# Substitutions in a minibinder against a clostridial ankyrin repeat protein

The binder covers a mostly helical surface of its target, a three-repeat ankyrin protein or domain from Clostridia. Aliphatic and aromatic side chains form a hydrophobic patch there, with acidic residues and lysines around it. The 65-residue minibinder meets this surface with its second and third helices.

Target sequence: MNIFKSKDIISATKNNDIELVKSLIKSSNIDYKDKNHKSAIFYAVDNCNIDILDLLIENGADVFIKDDRGLTIFHYGMLSENSTLIDYLFYRKKFNVDIKKINKEVKDINLKDDRVFLNIIKKIF

Starting binder sequence: MIEELRKTVEKAETEESIDEAKKKNFEVMDEMERRGELTRPTIIDLVKLAGRLLKKLIKVKLEQQ

Predicted structure:
């Protein structure tokens, strides 16, 4: 049995280890991107861990970072269909998020360049 | 208005019907905002429906490979 012990803020976030995130957050580049161009907030969203996500955002994490697929945490929030995460991202925090723009960006990719869209999808799945 | 949209989303299975449902989602959102009816539960519902349409589109595109 193997339990990952996180050594950086991204790994701590992946493991839902909020105490380790707290201990690392002041000494970390909070917007550091891994090889997938994802910062820690992407993994907090993937885990639907609002407590870690909020902690990262309150400490200055950039919510508009795009990963290697051109997607933001708002796109992944929409894909989750998780009401609590959607409420947090689109209503509670009052981010300057244009829901129509997010939908249009995906729609424009799908309608204008199928090859680009397919490459994005292959990287997600 | 949202219930009619939900049925349209559920029935959308082709790229064309998904696109029409997306346009309807925007129209519903705009109309409810105009009426002052775009509440917290309504925003959540509309975003969930948009997410469902995105999932359907991804599925259609993968099947075209």
């Amino acid at each position: 049995m193997n339990i990952f012990k996180s050594k950086d803020i991204i790994s701590a976030t992946k493991n839902n280890d909020i105490e380790l995130v707290k201990s690392l957050i002041k000494s970390s580049n909070i917007d550091y991107k891994d090889k997938n161009h994802k910062s820690a907030i992407f993994y907090a969203v993937d885990n639907c861990n609002i407590d870690i996500l909020d902690l990262l955002i309150e400490n200055g994490a950039d919510v508009f970072i795009k990963d290697d697929r051109g997607l933001t945490i708002f796109h992944y929030g929409m894909l989750s269909e998780n009401s609590t995460l959607i409420d947090y991202l689109f209503y509670r925090k009052k981010f300057n998020v244009d829901i129509k723009k997010i939908n249009k960006e995906v729609k424009d990719i799908n309608l204008k360049d199928d090859r680009v869209f397919l490459n994005i999808i292959k990287k997600i799945f | 208005m949202i219930e009619e949209l939900r049925k349209t989303v559920e029935k959308a299975e082709t790229e064309e019907s998904i696109d029409e449902a997306k346009k309807k989602n925007f129209e519903v959102m705009d109309e409810m905002e105009r009426r002052g009816e775009l509440t917290r539960p309504t925003i959540i519902d509309l975003v969930k429906l948009a997410g469902r349409l995105l999932k359907k589109l991804i599925k259609v595109k993968l099947e075209q490979q």

Nothing here is measured in a lab: both the structures and the effects on binding are computed. Each variant makes substitutions in the working design, the best binder so far, and they carry forward only if predicted binding improves.

## Arg52Leu

Binder Arg52, on helix 3, forms a salt bridge with target Glu81. Binding with Arg52Leu is predicted to worsen. The model cannot place this variant reliably, possibly because leucine has no charge to pair with the glutamate.

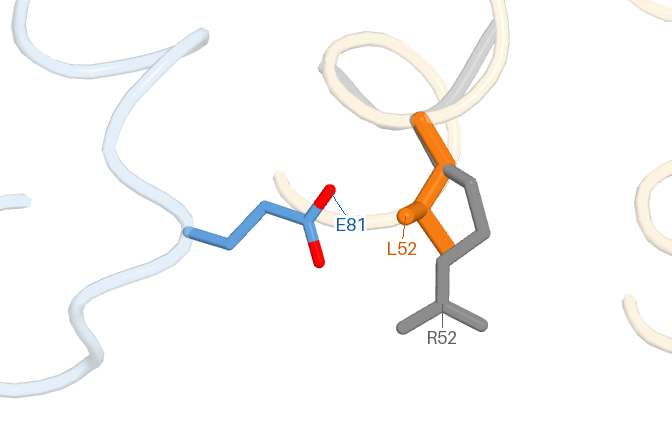
Arg52Leu is overlaid on the earlier pose beside target Glu81, with the old side chain gray, the new one orange and the target blue. Here and below, any dashes link polar atoms that lie close in one sampled model; the discussion ignores those that don't recur across predictions.

## Ile44Asn and Lys55Trp

Binder Ile44 rests against target Ser83, Ile86 and Asp87. Binder Lys55 lies along target Leu79 and Glu81, hydrogen bonding to the leucine's backbone and pairing with the glutamate's charge. From what the model says, these substitutions likely diminish binding. No dependable pose emerges, and lost nonpolar packing, the lost charge or tryptophan's bulk could each contribute.

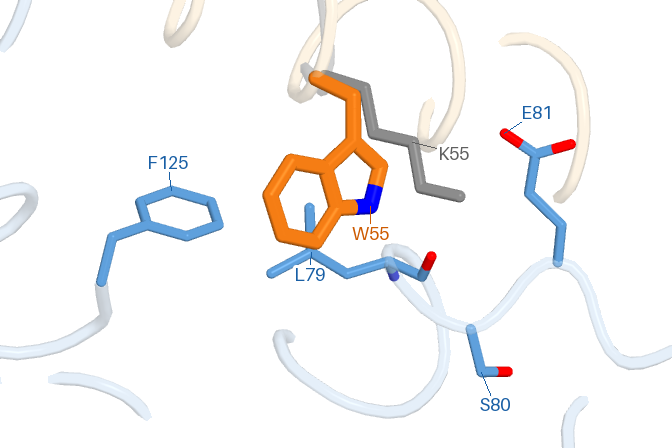
Lys55Trp is overlaid on the earlier pose near target Leu79, Ser80, Glu81 and Phe125.

## Ile44Ser

Serine replaces the binder isoleucine that covers target Ser83, Ile86 and Asp87. Given Ile44Ser, the variant is expected to fall short of the working design in binding. Its placement is uncertain, but a small hydroxyl side chain probably cannot supply isoleucine's hydrophobic surface.

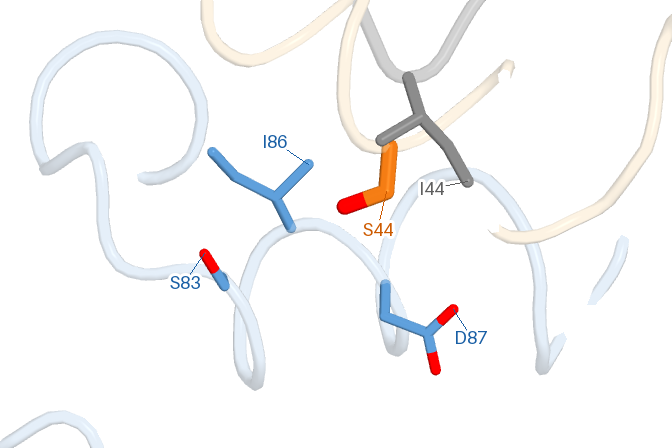
Ile44Ser appears with target Ser83, Ile86 and Asp87.

## Thr8Ile

Binder Thr8, on helix 1, has no persistent contact with the target. Predicted binding with Thr8Ile holds about level. Isoleucine also stays out of the interface, which likely explains the result, and the working design keeps threonine.

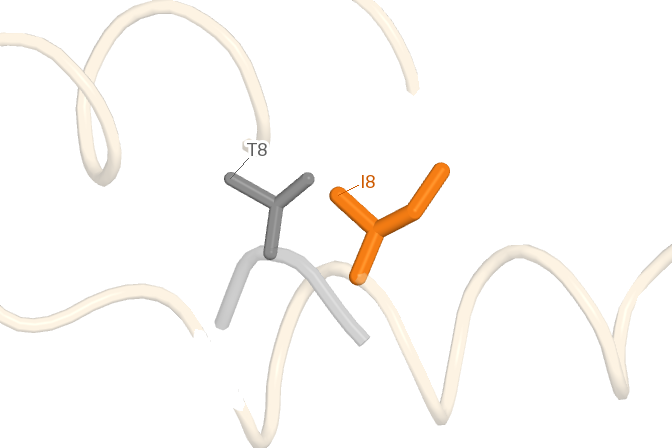
Thr8Ile is shown with no target residue near enough to draw.

## Ile44Asn

Asparagine is now the only substitution, replacing binder Ile44 against target Ser83, Ile86 and Asp87. The model indicates that Ile44Asn likely weakens binding. The pose is again unresolved. Both serine and the larger asparagine fare worse, suggesting that this position needs nonpolar character. Lys55Trp's own effect remains unknown.

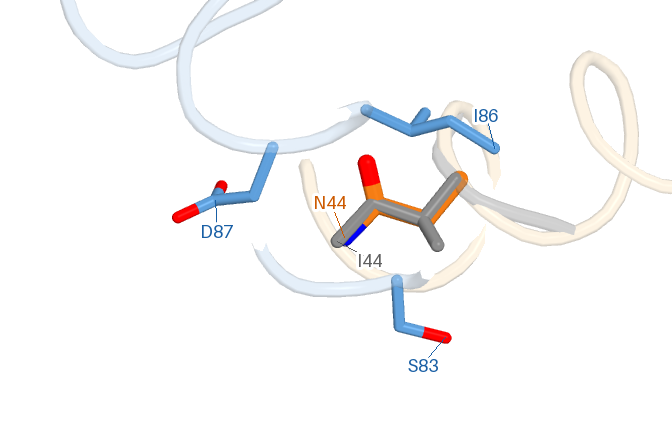
Ile44Asn is overlaid on the earlier pose beside target Ser83, Ile86 and Asp87.

## Ile58Ser

Binder Ile58, late in helix 3, nestles against target Phe117 and Ile121. With Ile58Ser, the variant is expected to bind less well than the working design. The model settles on no clear arrangement, plausibly because serine is too short and polar to cover these hydrophobic residues.

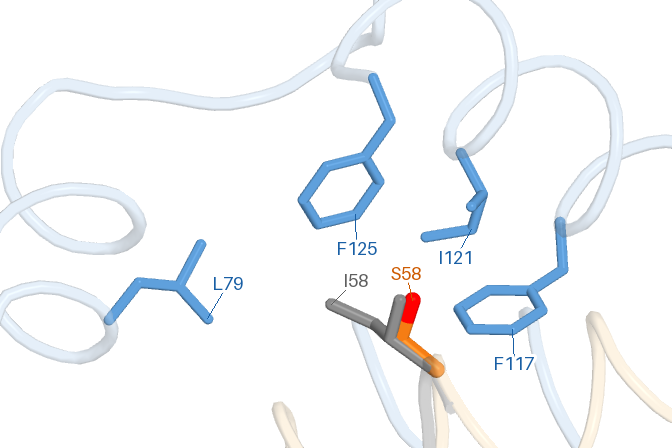
Ile58Ser is overlaid on the earlier pose among target Leu79, Phe117, Ile121 and Phe125.

## Arg40Leu and Lys48Val

Binder Arg40 forms a salt bridge with target Asp87, leans on target Tyr91 and sits near the like charge of target Arg92. Binder Lys48 hydrogen bonds to target Ser83. Modelled binding with this pair worsens. No trustworthy pose is available. Neither new side chain can make those polar interactions, a likely cost that cannot be assigned to either alone.

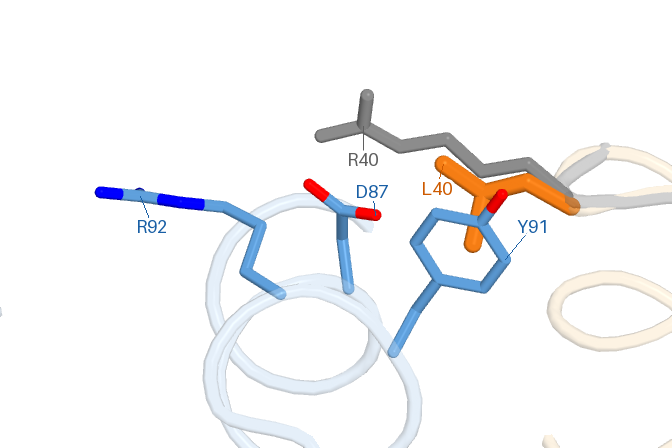
Arg40Leu is overlaid on the earlier pose near target Asp87, Tyr91 and Arg92.

## Arg40Gln and Leu62Lys

Binder Arg40, the partner of target Asp87 and Tyr91, changes alongside binder Leu62, which touches target Ile121. According to the model, the pair likely has little effect on binding, so neither is kept.

Binder Gln40 hydrogen bonds to target Asp87 and still meets target Tyr91. Binder Lys62 finds no lasting partner, while binder Phe26 gains contact with target Lys104. A neutral hydrogen bond donor may therefore suffice at position 40.

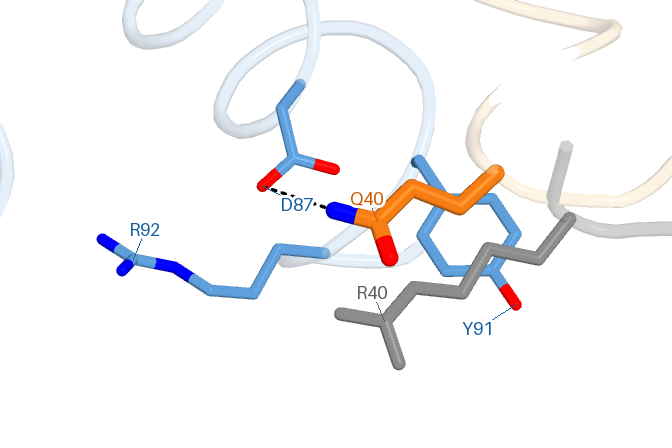
Arg40Gln appears with target Asp87, Tyr91 and Arg92.

## Asp30Asn and Glu33Gln

On helix 2, binder Asp30 forms a salt bridge with target Lys100, while binder Glu33 has no regular target partner. Given both amides, the variant is expected to roughly equal the working design in binding. Neither new residue holds a target contact, so that salt bridge seems dispensable here. Binder Arg52 adds packing against target Glu81, and binder Phe26 loses target Asn103. The working design is unchanged.

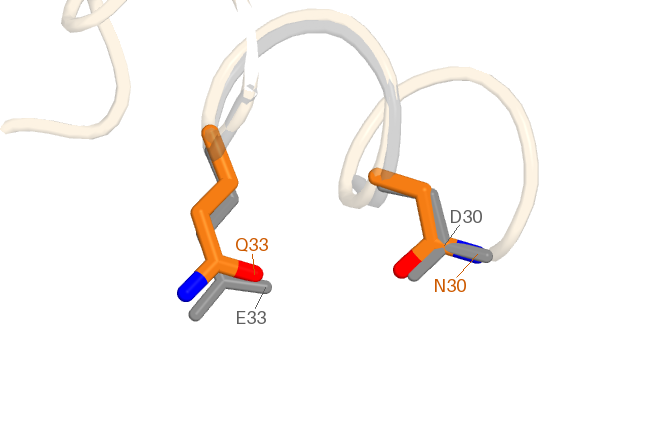
Asp30Asn and Glu33Gln are shown with the old binder overlaid on the new pose and no target residue within drawing range.

## Gly51Asn and Lys61Arg

Binder Gly51 only grazes target Met78, Leu79 and Glu81, and binder Lys61 makes no consistent contact. Binding with these substitutions is predicted to decline. The variant has no well-defined pose. Asparagine may crowd a spot where glycine lets helix 3 approach closely, although the pair does not isolate that effect.

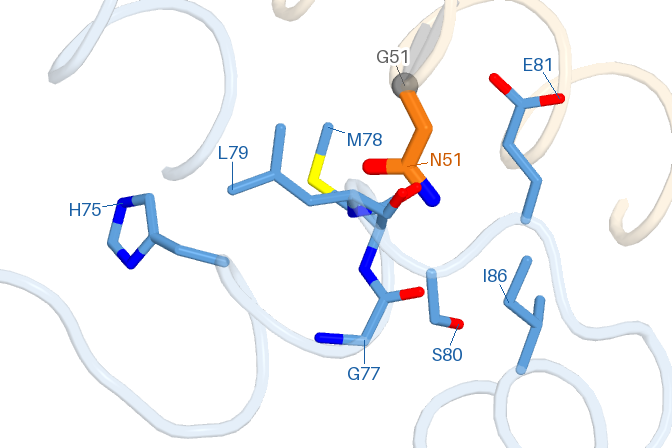
Gly51Asn is overlaid on the earlier pose near target residues including Met78, Leu79, Glu81 and Ile86.

## Ala50Gly and Leu62Pro

Binder Ala50 lightly brushes target Met78 and Asn103, and binder Leu62 rests on target Ile121. From what the model says, the pair likely reduces binding. Its contacts cannot be read with confidence. Glycine adds flexibility and proline lacks a backbone hydrogen bond donor, so either could destabilize helix 3.

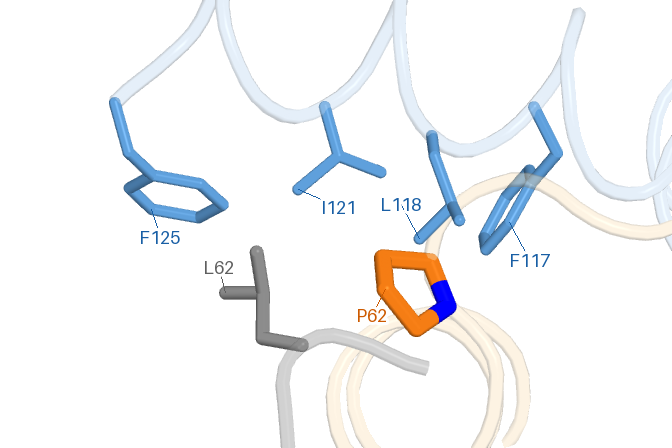
Leu62Pro is overlaid on the earlier pose beside target Phe117, Leu118, Ile121 and Phe125.

## Phe26Asp and Lys61Arg

Binder Phe26, on helix 2, lies against target Lys100 and Asn103, while binder Lys61 has no stable partner. Given both substitutions, the variant is expected to far surpass the working design in binding, and it takes over that role.

Binder Asp26 stays against target Lys100 and hydrogen bonds to target Asn103. Binder Arg61 hydrogen bonds to the backbone of target Lys107 and lies on target Leu111. Elsewhere, binder Asp19 loses its salt bridge to target Lys107, and binder Arg40 is no longer close to target Arg92.

Aspartate plausibly suits this lysine-rich edge, while arginine's reach may anchor the end of helix 3. Neither earns the credit alone, especially as Lys61Arg also appears in the weaker Gly51Asn variant.

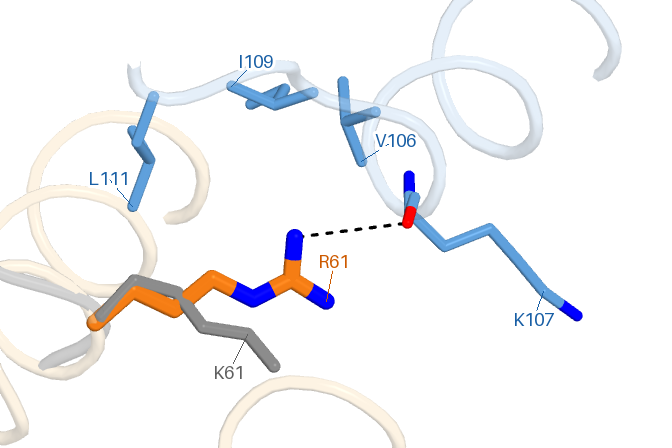
Lys61Arg appears with target Val106, Lys107, Ile109 and Leu111, with the old binder overlaid on the new pose.

## Lys55Ile and Ile58Tyr

Binder Lys55 now touches target Leu79, Ile124 and Phe125 and forms a salt bridge with target Glu81. Binder Ile58 meets target Phe117 and Ile121. Computed binding with this pair worsens sharply. No reliable pose results. Isoleucine gives up lysine's charge and reach, and tyrosine may be too large for its site, but their shares are unknown.

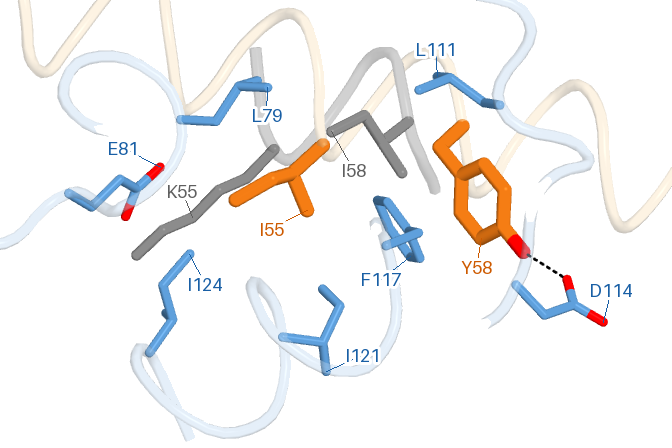
Lys55Ile and Ile58Tyr appear with target residues including Leu79, Glu81, Phe117, Ile121 and Ile124.

## Lys22Val and Ala50Leu

Binder Lys22 skims target Asn103 and Val106, and binder Ala50 scarcely reaches target Met78 and Asn103. The model suggests that the pair likely enhances binding, and both join the working design.

Binder Val22 sits against target Asn103 and Lys107, and binder Leu50 against target Met78 and Asn103. Binder Asp19 regains its salt bridge to target Lys107, while binder Leu54 trades target Leu79 for target Asn103. Turning glancing contacts into fuller packing probably helps, through either substitution or both.

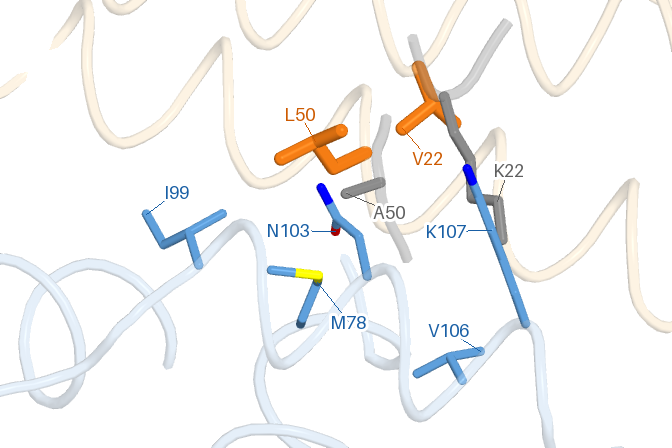
Ala50Leu and Lys22Val appear with target Met78, Ile99, Asn103, Val106 and Lys107.

## Leu54Ile

Binder Leu54, one helical turn from the new leucine, contacts target Asn103 and Val106. Given Leu54Ile, the variant is expected to trail the working design in binding. Isoleucine keeps those partners and adds target Leu79 and Lys107, but target Asn103 loses its packing with binder Val22 and Leu50 and its hydrogen bond with binder Asp26. Branching close to the backbone may disturb the neighbors' fit.

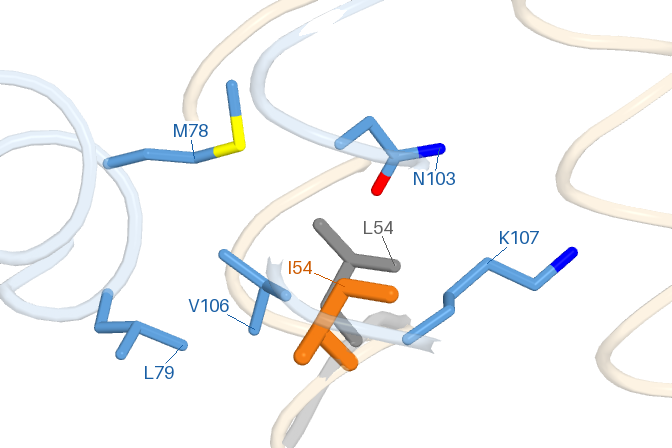
Leu54Ile appears with target Met78, Leu79, Asn103, Val106 and Lys107.

## Leu54Gly

Glycine removes the side chain with which binder Leu54 meets target Asn103 and Val106. Binding with Leu54Gly is predicted to improve, and the substitution is kept.

Binder Gly54 makes only faint contact with target Leu79 and Val106. However, binder Met29, Val47 and Ile58 gain packing against target Lys100, Ile99 and Leu79, respectively. As with isoleucine, target Asn103 loses binder Val22 and the hydrogen bond from binder Asp26, but here it retains binder Leu50. Binder Lys55 also loses its hydrogen bond to the backbone of target Leu79. Removing bulk may let the surrounding residues seat better, outweighing glycine's usual cost in a helix.

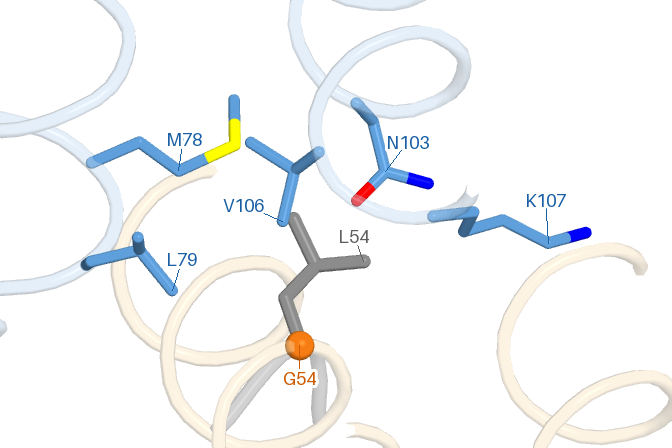
Leu54Gly appears with target Met78, Leu79, Asn103, Val106 and Lys107.

## The resulting design

The best design carries Lys22Val, Phe26Asp, Ala50Leu, Leu54Gly and Lys61Arg. It is predicted to bind far better than the starting design, with a confidently modelled interface.

Final binder sequence: MIEELRKTVEKAETEESIDEAVKKNDEVMDEMERRGELTRPTIIDLVKLLGRLGKKLIKVRLEQQ

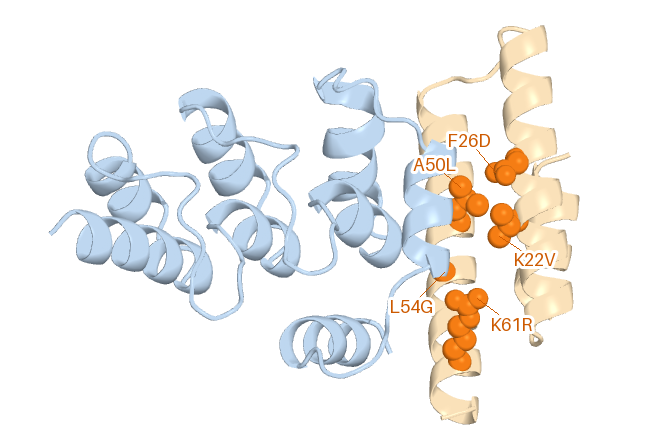
The final complex shows the target in pale blue and the binder in pale orange, with side chains that differ from the start as orange spheres.

## What this target wants from a binder

The predictions favor a hydrophobic stripe along binder helix 3. Binder Ile43, Ile44, Val47, Leu50 and Ile58 together cover a surface that includes target Met78, Leu79, Ile86, Phe90, Tyr91, Ile99 and Ile121. With binder Leu50 present, glycine is preferred over leucine or isoleucine at position 54, and position 51 may also need to stay small.

Around that stripe, the predictions favor complementary polar groups: binder Arg52 and probably Lys55 facing target Glu81, and hydrogen bond donors at binder positions 40 and 48 facing target Asp87 and Ser83. The largest predicted gain pairs binder Asp26, beside target Lys100, with binder Arg61, at the backbone of target Lys107.

The model disfavors small polar residues at binder positions 44 and 58 and leucine in place of binder Arg52. Paired substitutions also argue, less directly, against hydrophobic replacements at binder positions 40, 48 and 55, tyrosine at 58, and combining glycine at 50 with proline at 62.